# Fitting a helical minibinder to a bacterial acyltransferase

An exposed protein surface of strands and loops poses an awkward chemical problem: a binder must cover its hydrophobic side chains while compensating the neighbouring polar groups for the water they lose. Here the surface belonged to a bacterial acyltransferase, and the binder was a three-helix protein of 66 residues.

Target sequence: MPFKRAMLRQCGKKVIIGKGSDLTYHNITLGNHVSIGKNAMFMCTRAQIKVGDHVMFGPHVFMITGGHRTDVVGRYMDSVGNGEKLPENDKDIVIEGDNWIGANSIILKGVTIGKGAVVAAGAVVTKDVPPYSIVGGVPARVVKMRLSDEDITSHEKILHF

Starting binder: GRLSDEQLEDFIGVGQDMFRKLRQVKDAGETTPEQRAQIARSFAEMFRVLPSLPEDQKDEFIERIQ

Here is the predicted structure of the unmutated complex.
Amino acid sequence: MPFKRAMLRQCGKKVIIGKGSDLTYHNITLGNHVSIGKNAMFMCTRAQIKVGDHVMFGPHVFMITGGHRTDVVGRYMDSVGNGEKLPENDKDIVIEGDNWIGANSIILKGVTIGKGAVVAAGAVVTKDVPPYSIVGGVPARVVKMRLSDEDITSHEKILHF
Amino acid sequence: GRLSDEQLEDFIGVGQDMFRKLRQVKDAGETTPEQRAQIARSFAEMFRVLPSLPEDQKDEFIERIQ
């Protein structure tokens, strides 16, 4: 996969990009120890996807940083061009590190997946995910914490995270 | 395989419709079983078709969805 890694905006060490994945490479930053499952779809033409270290994406994960304007009175939405977008129509996605992003999940524009968080398979993530939470469902909600506050402190100390 | 112009426009419509539904999920903060089914159908269609498209048709789809 050397051509795929070379096309990325930035790419760390020990990165695997699964077969059949469609990425907007020039707007994607991947840290170290990132695995992207097969048939991923990271669509980020006008904003960035920034992935930290130690992130596992399951197969068929969909991320999109773009959106259309819905606020223009007197014009059909498809007539409003990309040059007319507001800043909130294209927003970065950030995945902070030590994450498991489950198979068939969807992550929308402007979302930050907090450090240590888990996204359950099939979730549709529309809002920021708190650090060390496990989220699931459509729309995704916090189901439980991955670690207690005490365990988080120990975890981050041991890993220098 | 390569889609006709009409088939490609239909497929782009599927993607645009899915994005619209995802926006509605974000705005409403909740979903009905029917909304979840509609999203799942559109997602399944995208994953069925997109991997088989020639690169130029994939690129057009990706541009038109964002």

All structures and changes in binding described here were predicted by a computational model, not observed experimentally. Each variant was made from the best design so far, the incumbent, and compared with it. Residues belong to the binder unless assigned to the target.

## The binder's helices and loops

The first variant, R36K in helix 2 with Q66K at the C-terminus, ranked about the same as the start and was not kept. One change preserved a positive charge and the other added one, but neither design could be placed confidently on the target.

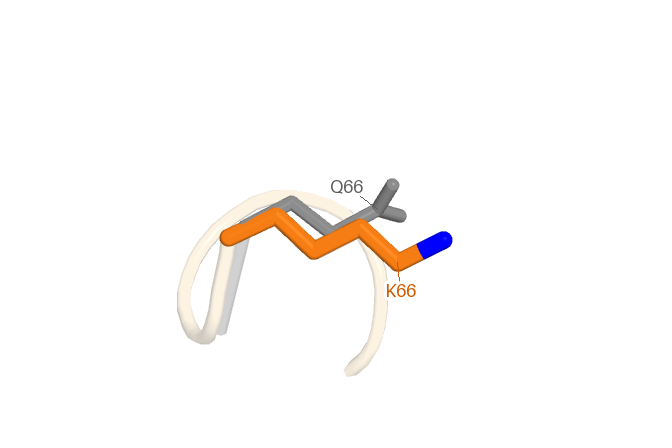
Q66K, with no target residue near enough to draw; close-ups show old side chains in gray, new ones in orange and target residues in blue. Each close-up shows one of several predicted models, with close polar atoms joined by dashes; the text goes by what most predictions agree on, which may be fewer bonds.

E30L in the loop after helix 1, with F43W and M46W in helix 2, ranked worse. Despite the added hydrophobic bulk, the binding mode remained uncertain, leaving no contacts to interpret.

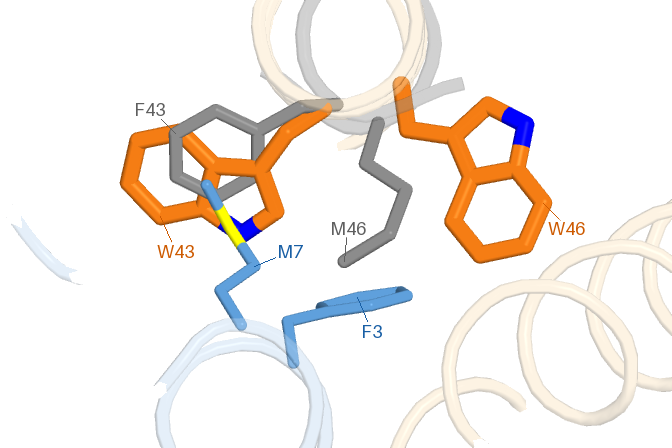
F43W and M46W, with target Phe3 and Met7.

R23I, L50P and E63L, one change in each helix, were together expected to hurt. Proline may have strained helix 2, but without a reliable placement that was only a guess.

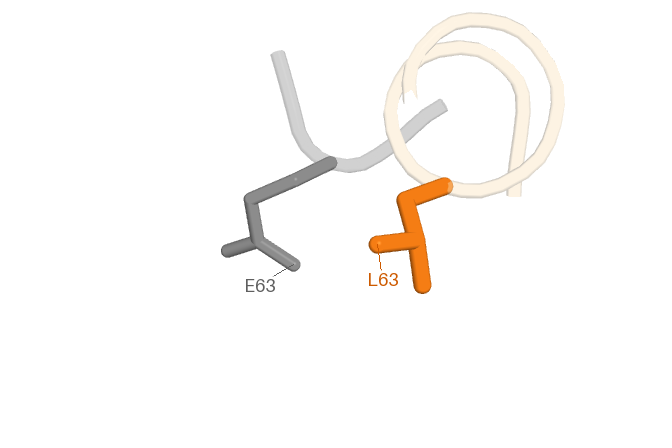
E63L, with no target residue near enough to draw.

## Around target Asp22 and His60

K26Q in helix 1, T31S in the following loop and L50K in helix 2 ranked better, giving a new incumbent that docked confidently. Lys50 formed a salt bridge with target Asp22, hydrogen-bonded to the backbone of target Gly20 and lay against target Met41. Lysine plausibly suited this mixed patch because it carries a charge on a hydrocarbon stem. Gln26 and Ser31 bonded to the backbones of target Thr126 and Val138, respectively, so no single change could claim the gain.

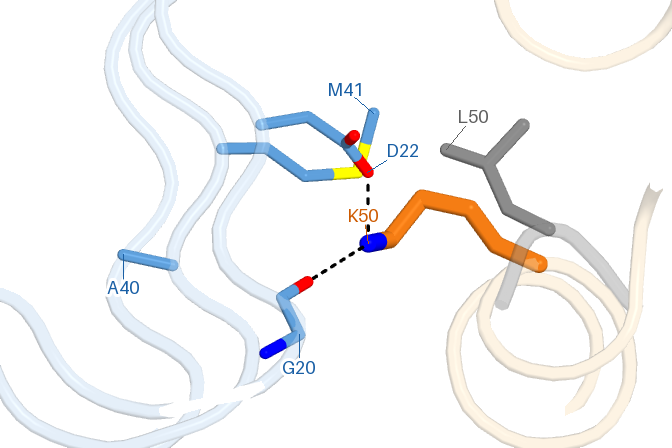
L50K, with target Gly20, Asp22 and Met41.

F43H in helix 2 and K58R in helix 3 were expected to help, and both were carried forward. Phe43 had rested against target Phe62, Asn104 and Ile106; histidine kept the latter two and added a hydrogen bond to the backbone of target His60. Arg58 preserved lysine's salt bridge to target Asp22. A ring able to hydrogen-bond was an attractive explanation, though it was not tested alone.

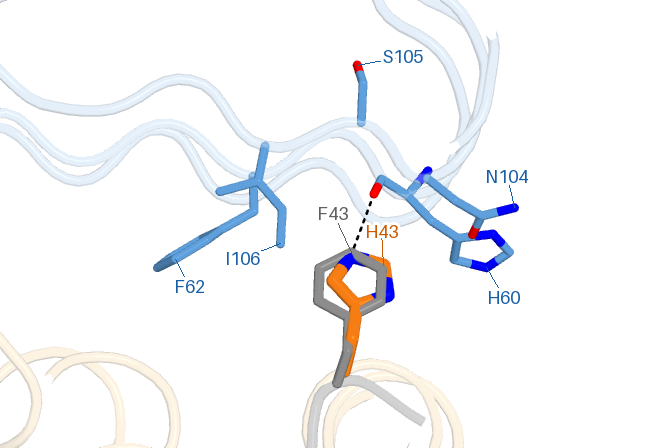
F43H, with target His60, Phe62, Asn104 and Ile106.

## The target's hydrophobic strands and Gly66 loop

Combining L22Y in helix 1 with the loop changes E30A and Q66N ranked far worse, and the docking became uncertain. Leu22 had nestled among target Phe62, Ile106, Leu108 and Val124, where tyrosine may have been too large or polar. The shorter Asn66 might also have missed glutamine's hydrogen bonds to target Thr45. Glu30 had only grazed target Pro139.

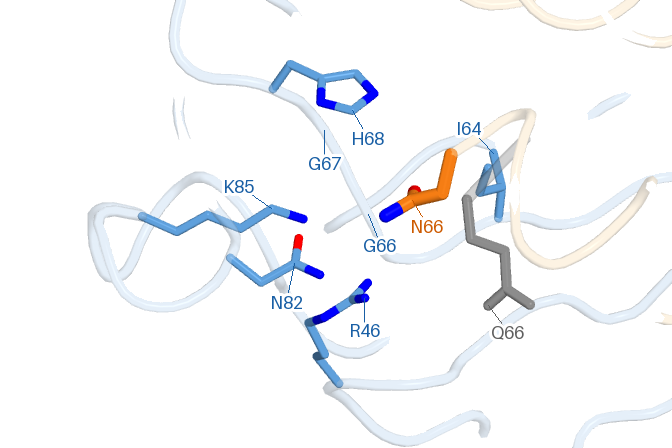
Q66N overlaid on the earlier complex, with target Arg46, Ile64, Gly66 and His68.

R23S in helix 1 with P51Y in helix 2 was expected to hurt badly. No reliable complex emerged, which the old contacts did little to explain: Arg23 had sat near the like charge of target Lys109, and Pro51 had merely brushed target Asn39.

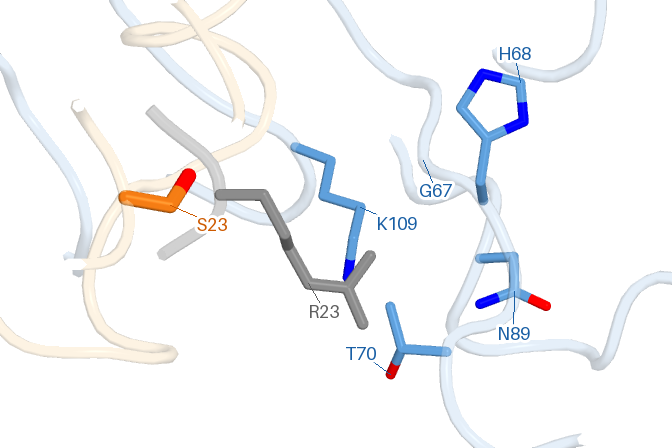
R23S overlaid on the earlier complex, with target Gly67, His68 and Lys109.

F19Y in helix 1 with M46V in helix 2 ranked far better and became the incumbent. Like phenylalanine, Tyr19 lay against target Ile64, Gly66 and His68, but it also hydrogen-bonded to the backbone of target Gly66 and Gly67. Val46 touched target Met41 more lightly than methionine had, while Pro51 settled against target Asn39. Either the new bonds or the reduced bulk at position 46 could have mattered.

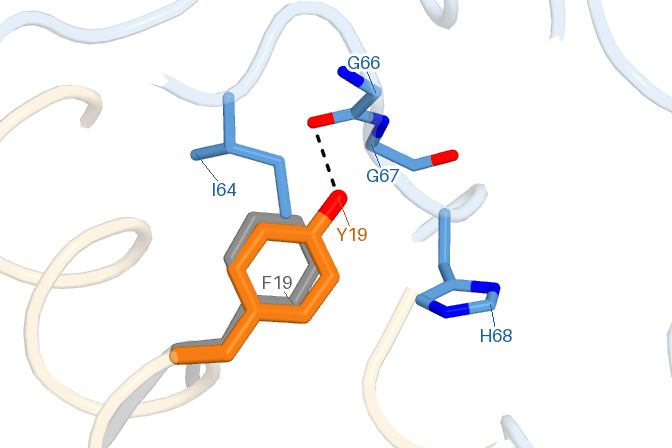
F19Y, with target Ile64, Gly66, Gly67 and His68.

On its own, F61D in helix 3 ranked far worse. Phe61 had scarcely reached target Met41, yet the variant could no longer be placed with confidence. Perhaps the ring supported the binder's own core, where a carboxylate would be costly.

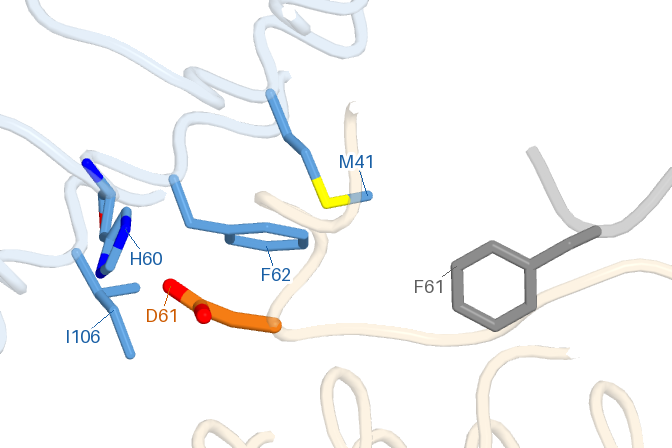
F61D overlaid on the earlier complex, with target Met41, His60 and Phe62.

The single change Y19V was expected to help and was retained. Valine gave up tyrosine's backbone hydrogen bonds and touched only target Ile64. Elsewhere, Arg58 gained a bond to the backbone of target Gly20, and Ile65 regained contact with target Met43. Tyrosine's bonds were therefore dispensable, and a compact side chain may have let the whole bundle seat better.

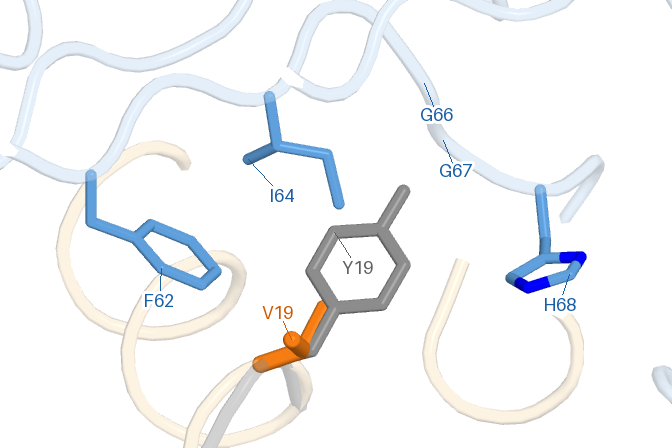
Y19V, with target Phe62, Ile64, Gly66 and Gly67.

S31Q in the loop and F47T in helix 2 together ranked far worse. Phe47 had spanned target Asn39, Met41, His60 and Phe62, of which threonine reached only the histidine. Gln31 still touched target Val138 but lacked serine's backbone bond, and Gly29 lost its bond to target Arg141. Both uncovering the strands and disturbing the loop were plausible costs.

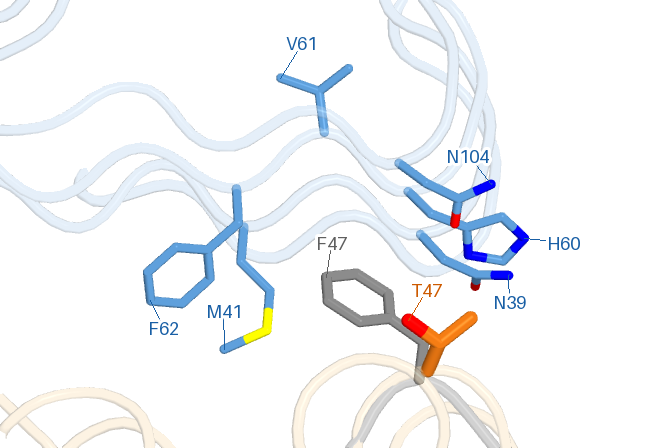
F47T, with target Asn39, Met41, His60 and Phe62.

E30I, H43L and I65F, in the loop, helix 2 and helix 3 respectively, were expected to hurt greatly, and left the binding mode unresolved. Leucine's side chain could not reproduce the bond from His43 to the backbone of target His60, and phenylalanine may have crowded the spot where Ile65 met target Met43. Their effects could not be separated from the loss of Glu30.

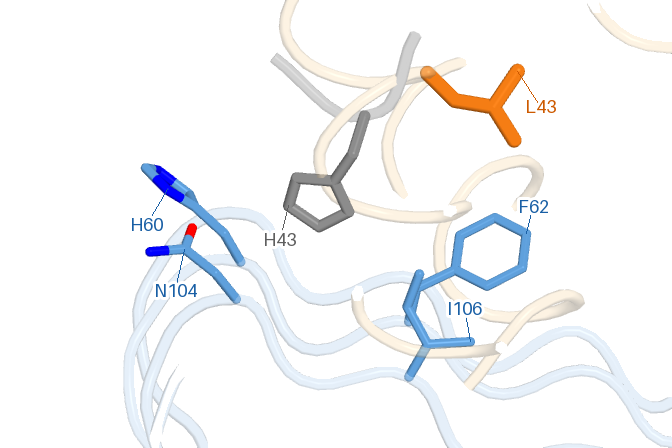
H43L overlaid on the earlier complex, with target His60, Asn104 and Ile106.

With V46F in helix 2 and R58S in helix 3, the design ranked far worse. Ser58 hydrogen-bonded to target Asp22 but gave up the salt bridge and the bond to target Gly20. Phe46 reached target Phe62 as well as target Met41, while Phe47 lost contact with the latter. The lost charge pair, competition between neighbouring rings, or both could have been responsible.

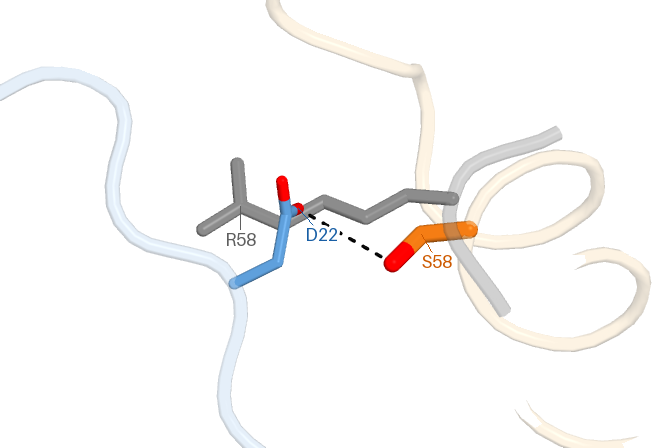
R58S, with target Asp22.

## Around target Val124 and Pro139

V25M, late in helix 1, was expected to hurt. Valine had touched only target Pro139, whereas methionine also reached target Val124, Thr126 and Val138. However, Ser31 lost its packing against target Val138 and Arg58 its bond to target Gly20, suggesting that the longer side chain gained contact at the expense of the overall fit.

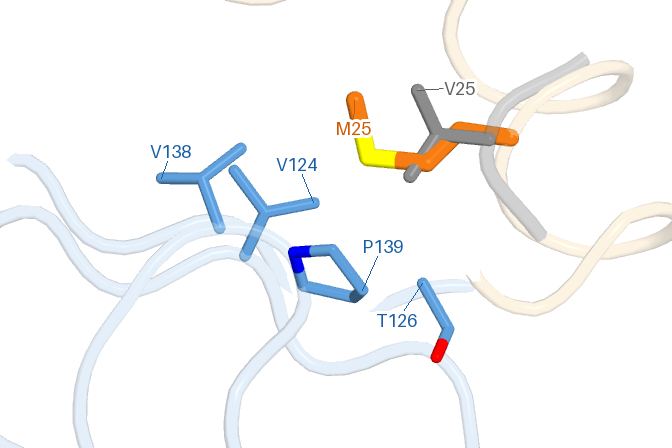
V25M, with target Val124, Thr126, Val138 and Pro139.

The variant carrying L22K, F47V and Q66M ranked far worse and had no dependable placement. It put a charge where Leu22 had met target Ile106, Leu108 and Val124, shortened the side chain spanning the strands at position 47, and removed the amide that bonded to target Thr45. Any of these might have been damaging.

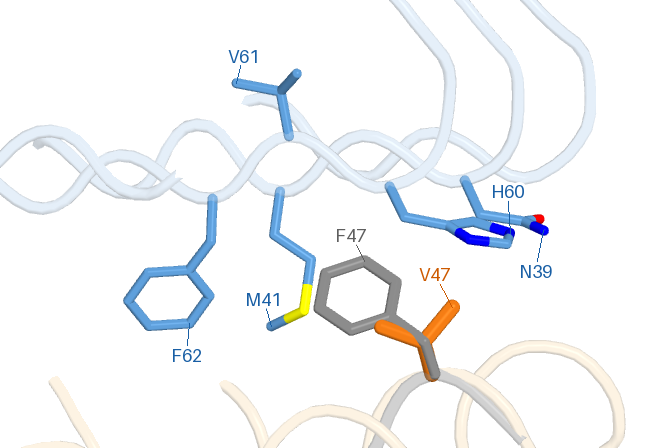
F47V overlaid on the earlier complex, with target Asn39, Met41, His60 and Phe62.

E30F alone was expected to hurt severely. Both side chains only skimmed target Pro139, so local contacts offered no explanation, although farther away His43 and Arg58 lost their bonds to the target's backbone. Every variant replacing Glu30 with a nonpolar residue had fared poorly, perhaps because this loop position preferred a charged, solvated group.

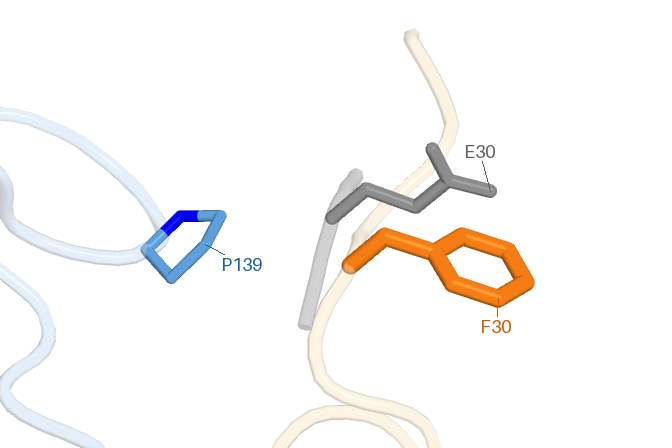
E30F, with target Pro139.

## Helix 1 and target Lys109

R23Y and Q26R in helix 1, with F47M in helix 2, ranked better and took over as the incumbent. Arg23 had made only glancing contact with the target's Gly66 loop. Tyr23 lay against target Gly66, Leu108 and Lys109 and hydrogen-bonded to the backbones of that glycine and lysine, bridging two loops. Arg26 kept glutamine's packing and its backbone bond to target Lys109 but lost the one to target Thr126, while Met47 covered the same residues as phenylalanine. Tyrosine seemed the likeliest contributor, though it was not isolated.

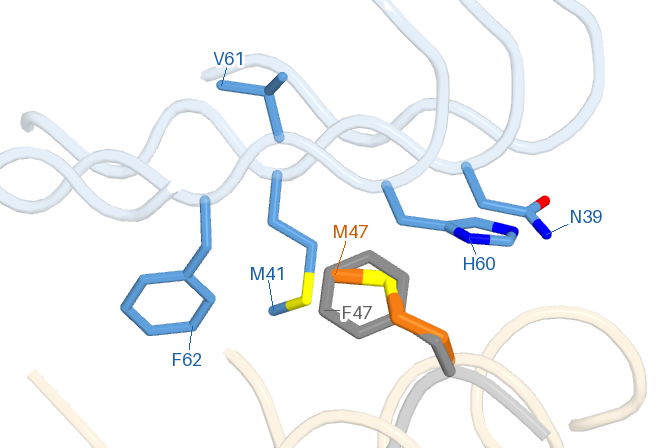
F47M, with target Asn39, Met41, His60 and Phe62.

Together, Y23Q, R26Q and K50F ranked worse. Gln23 exchanged tyrosine's bridge for a bond to the backbone of target His68. Phe50 still lay against target Asp22 and Met41, but could supply neither lysine's salt bridge nor its bond to target Gly20. The extra hydrogen bonds from Gln26 to target Lys109 and Thr126 apparently did not compensate.

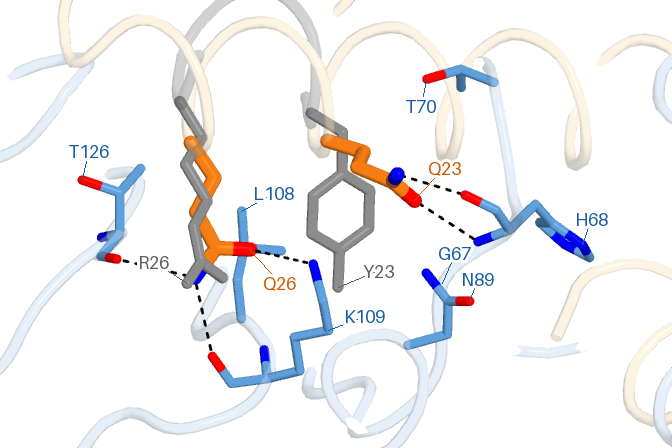
Y23Q and R26Q, with target His68, Leu108, Lys109 and Thr126.

Pairing Y23H with I62E in helix 3 was expected to hurt. The shorter histidine hardly reached the loops that tyrosine had bridged. Glu62 kept isoleucine's contact with target Met43 and hydrogen-bonded to target Thr24, but put a negative charge at a position that had touched target Asp22. Lost reach and charge repulsion were both plausible causes.

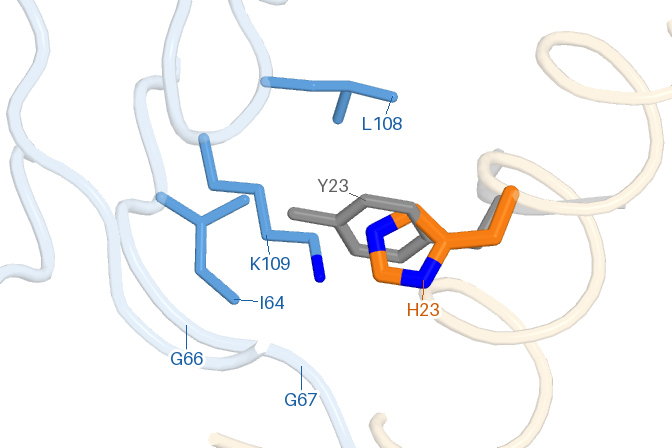
Y23H, with target Gly66, Gly67, Leu108 and Lys109.

## The whole interface

The best design overall was the variant that introduced R23Y, Q26R and F47M. It differed from the start by F19V, R23Y, K26R, T31S, F43H, M46V, F47M, L50K and K58R, ranked far better, and had a confidently predicted interface.

Final binder: GRLSDEQLEDFIGVGQDMVRKLYQVRDAGESTPEQRAQIARSHAEVMRVKPSLPEDQRDEFIERIQ

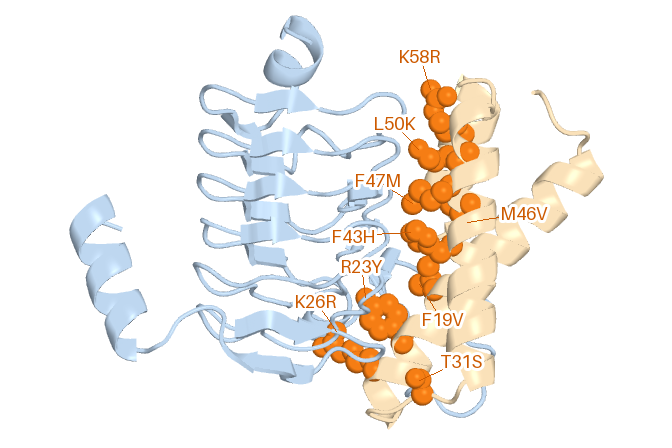
The final complex, with the target in pale blue, the binder in pale orange and side chains that differ from the start as orange spheres.

The predictions favored a hydrophobic centre built from moderately sized side chains: Met18 against target Phe62, Val19 against target Ile64, Leu22 among target Ile106, Leu108 and Val124, and Ile62 and Ile65 on target Met43. Position 47 did best with the reach of methionine or phenylalanine, while compact valines suited positions 25 and 46.

Around that centre, they favored hydrogen bonds to the target's loop backbones from Tyr23, Arg26, Ser31 and His43, an amide at position 66 for target Thr45, and positive charges at positions 50 and 58 for target Asp22.

Single changes argued against methionine at position 25, phenylalanine at 30 and aspartate at 61. Combined changes cautioned, less firmly, against charge or bulk at 22, short side chains at 47, and giving up either salt bridge. More contact did not reliably mean stronger predicted binding, so each side chain was best judged by its effect on the whole interface.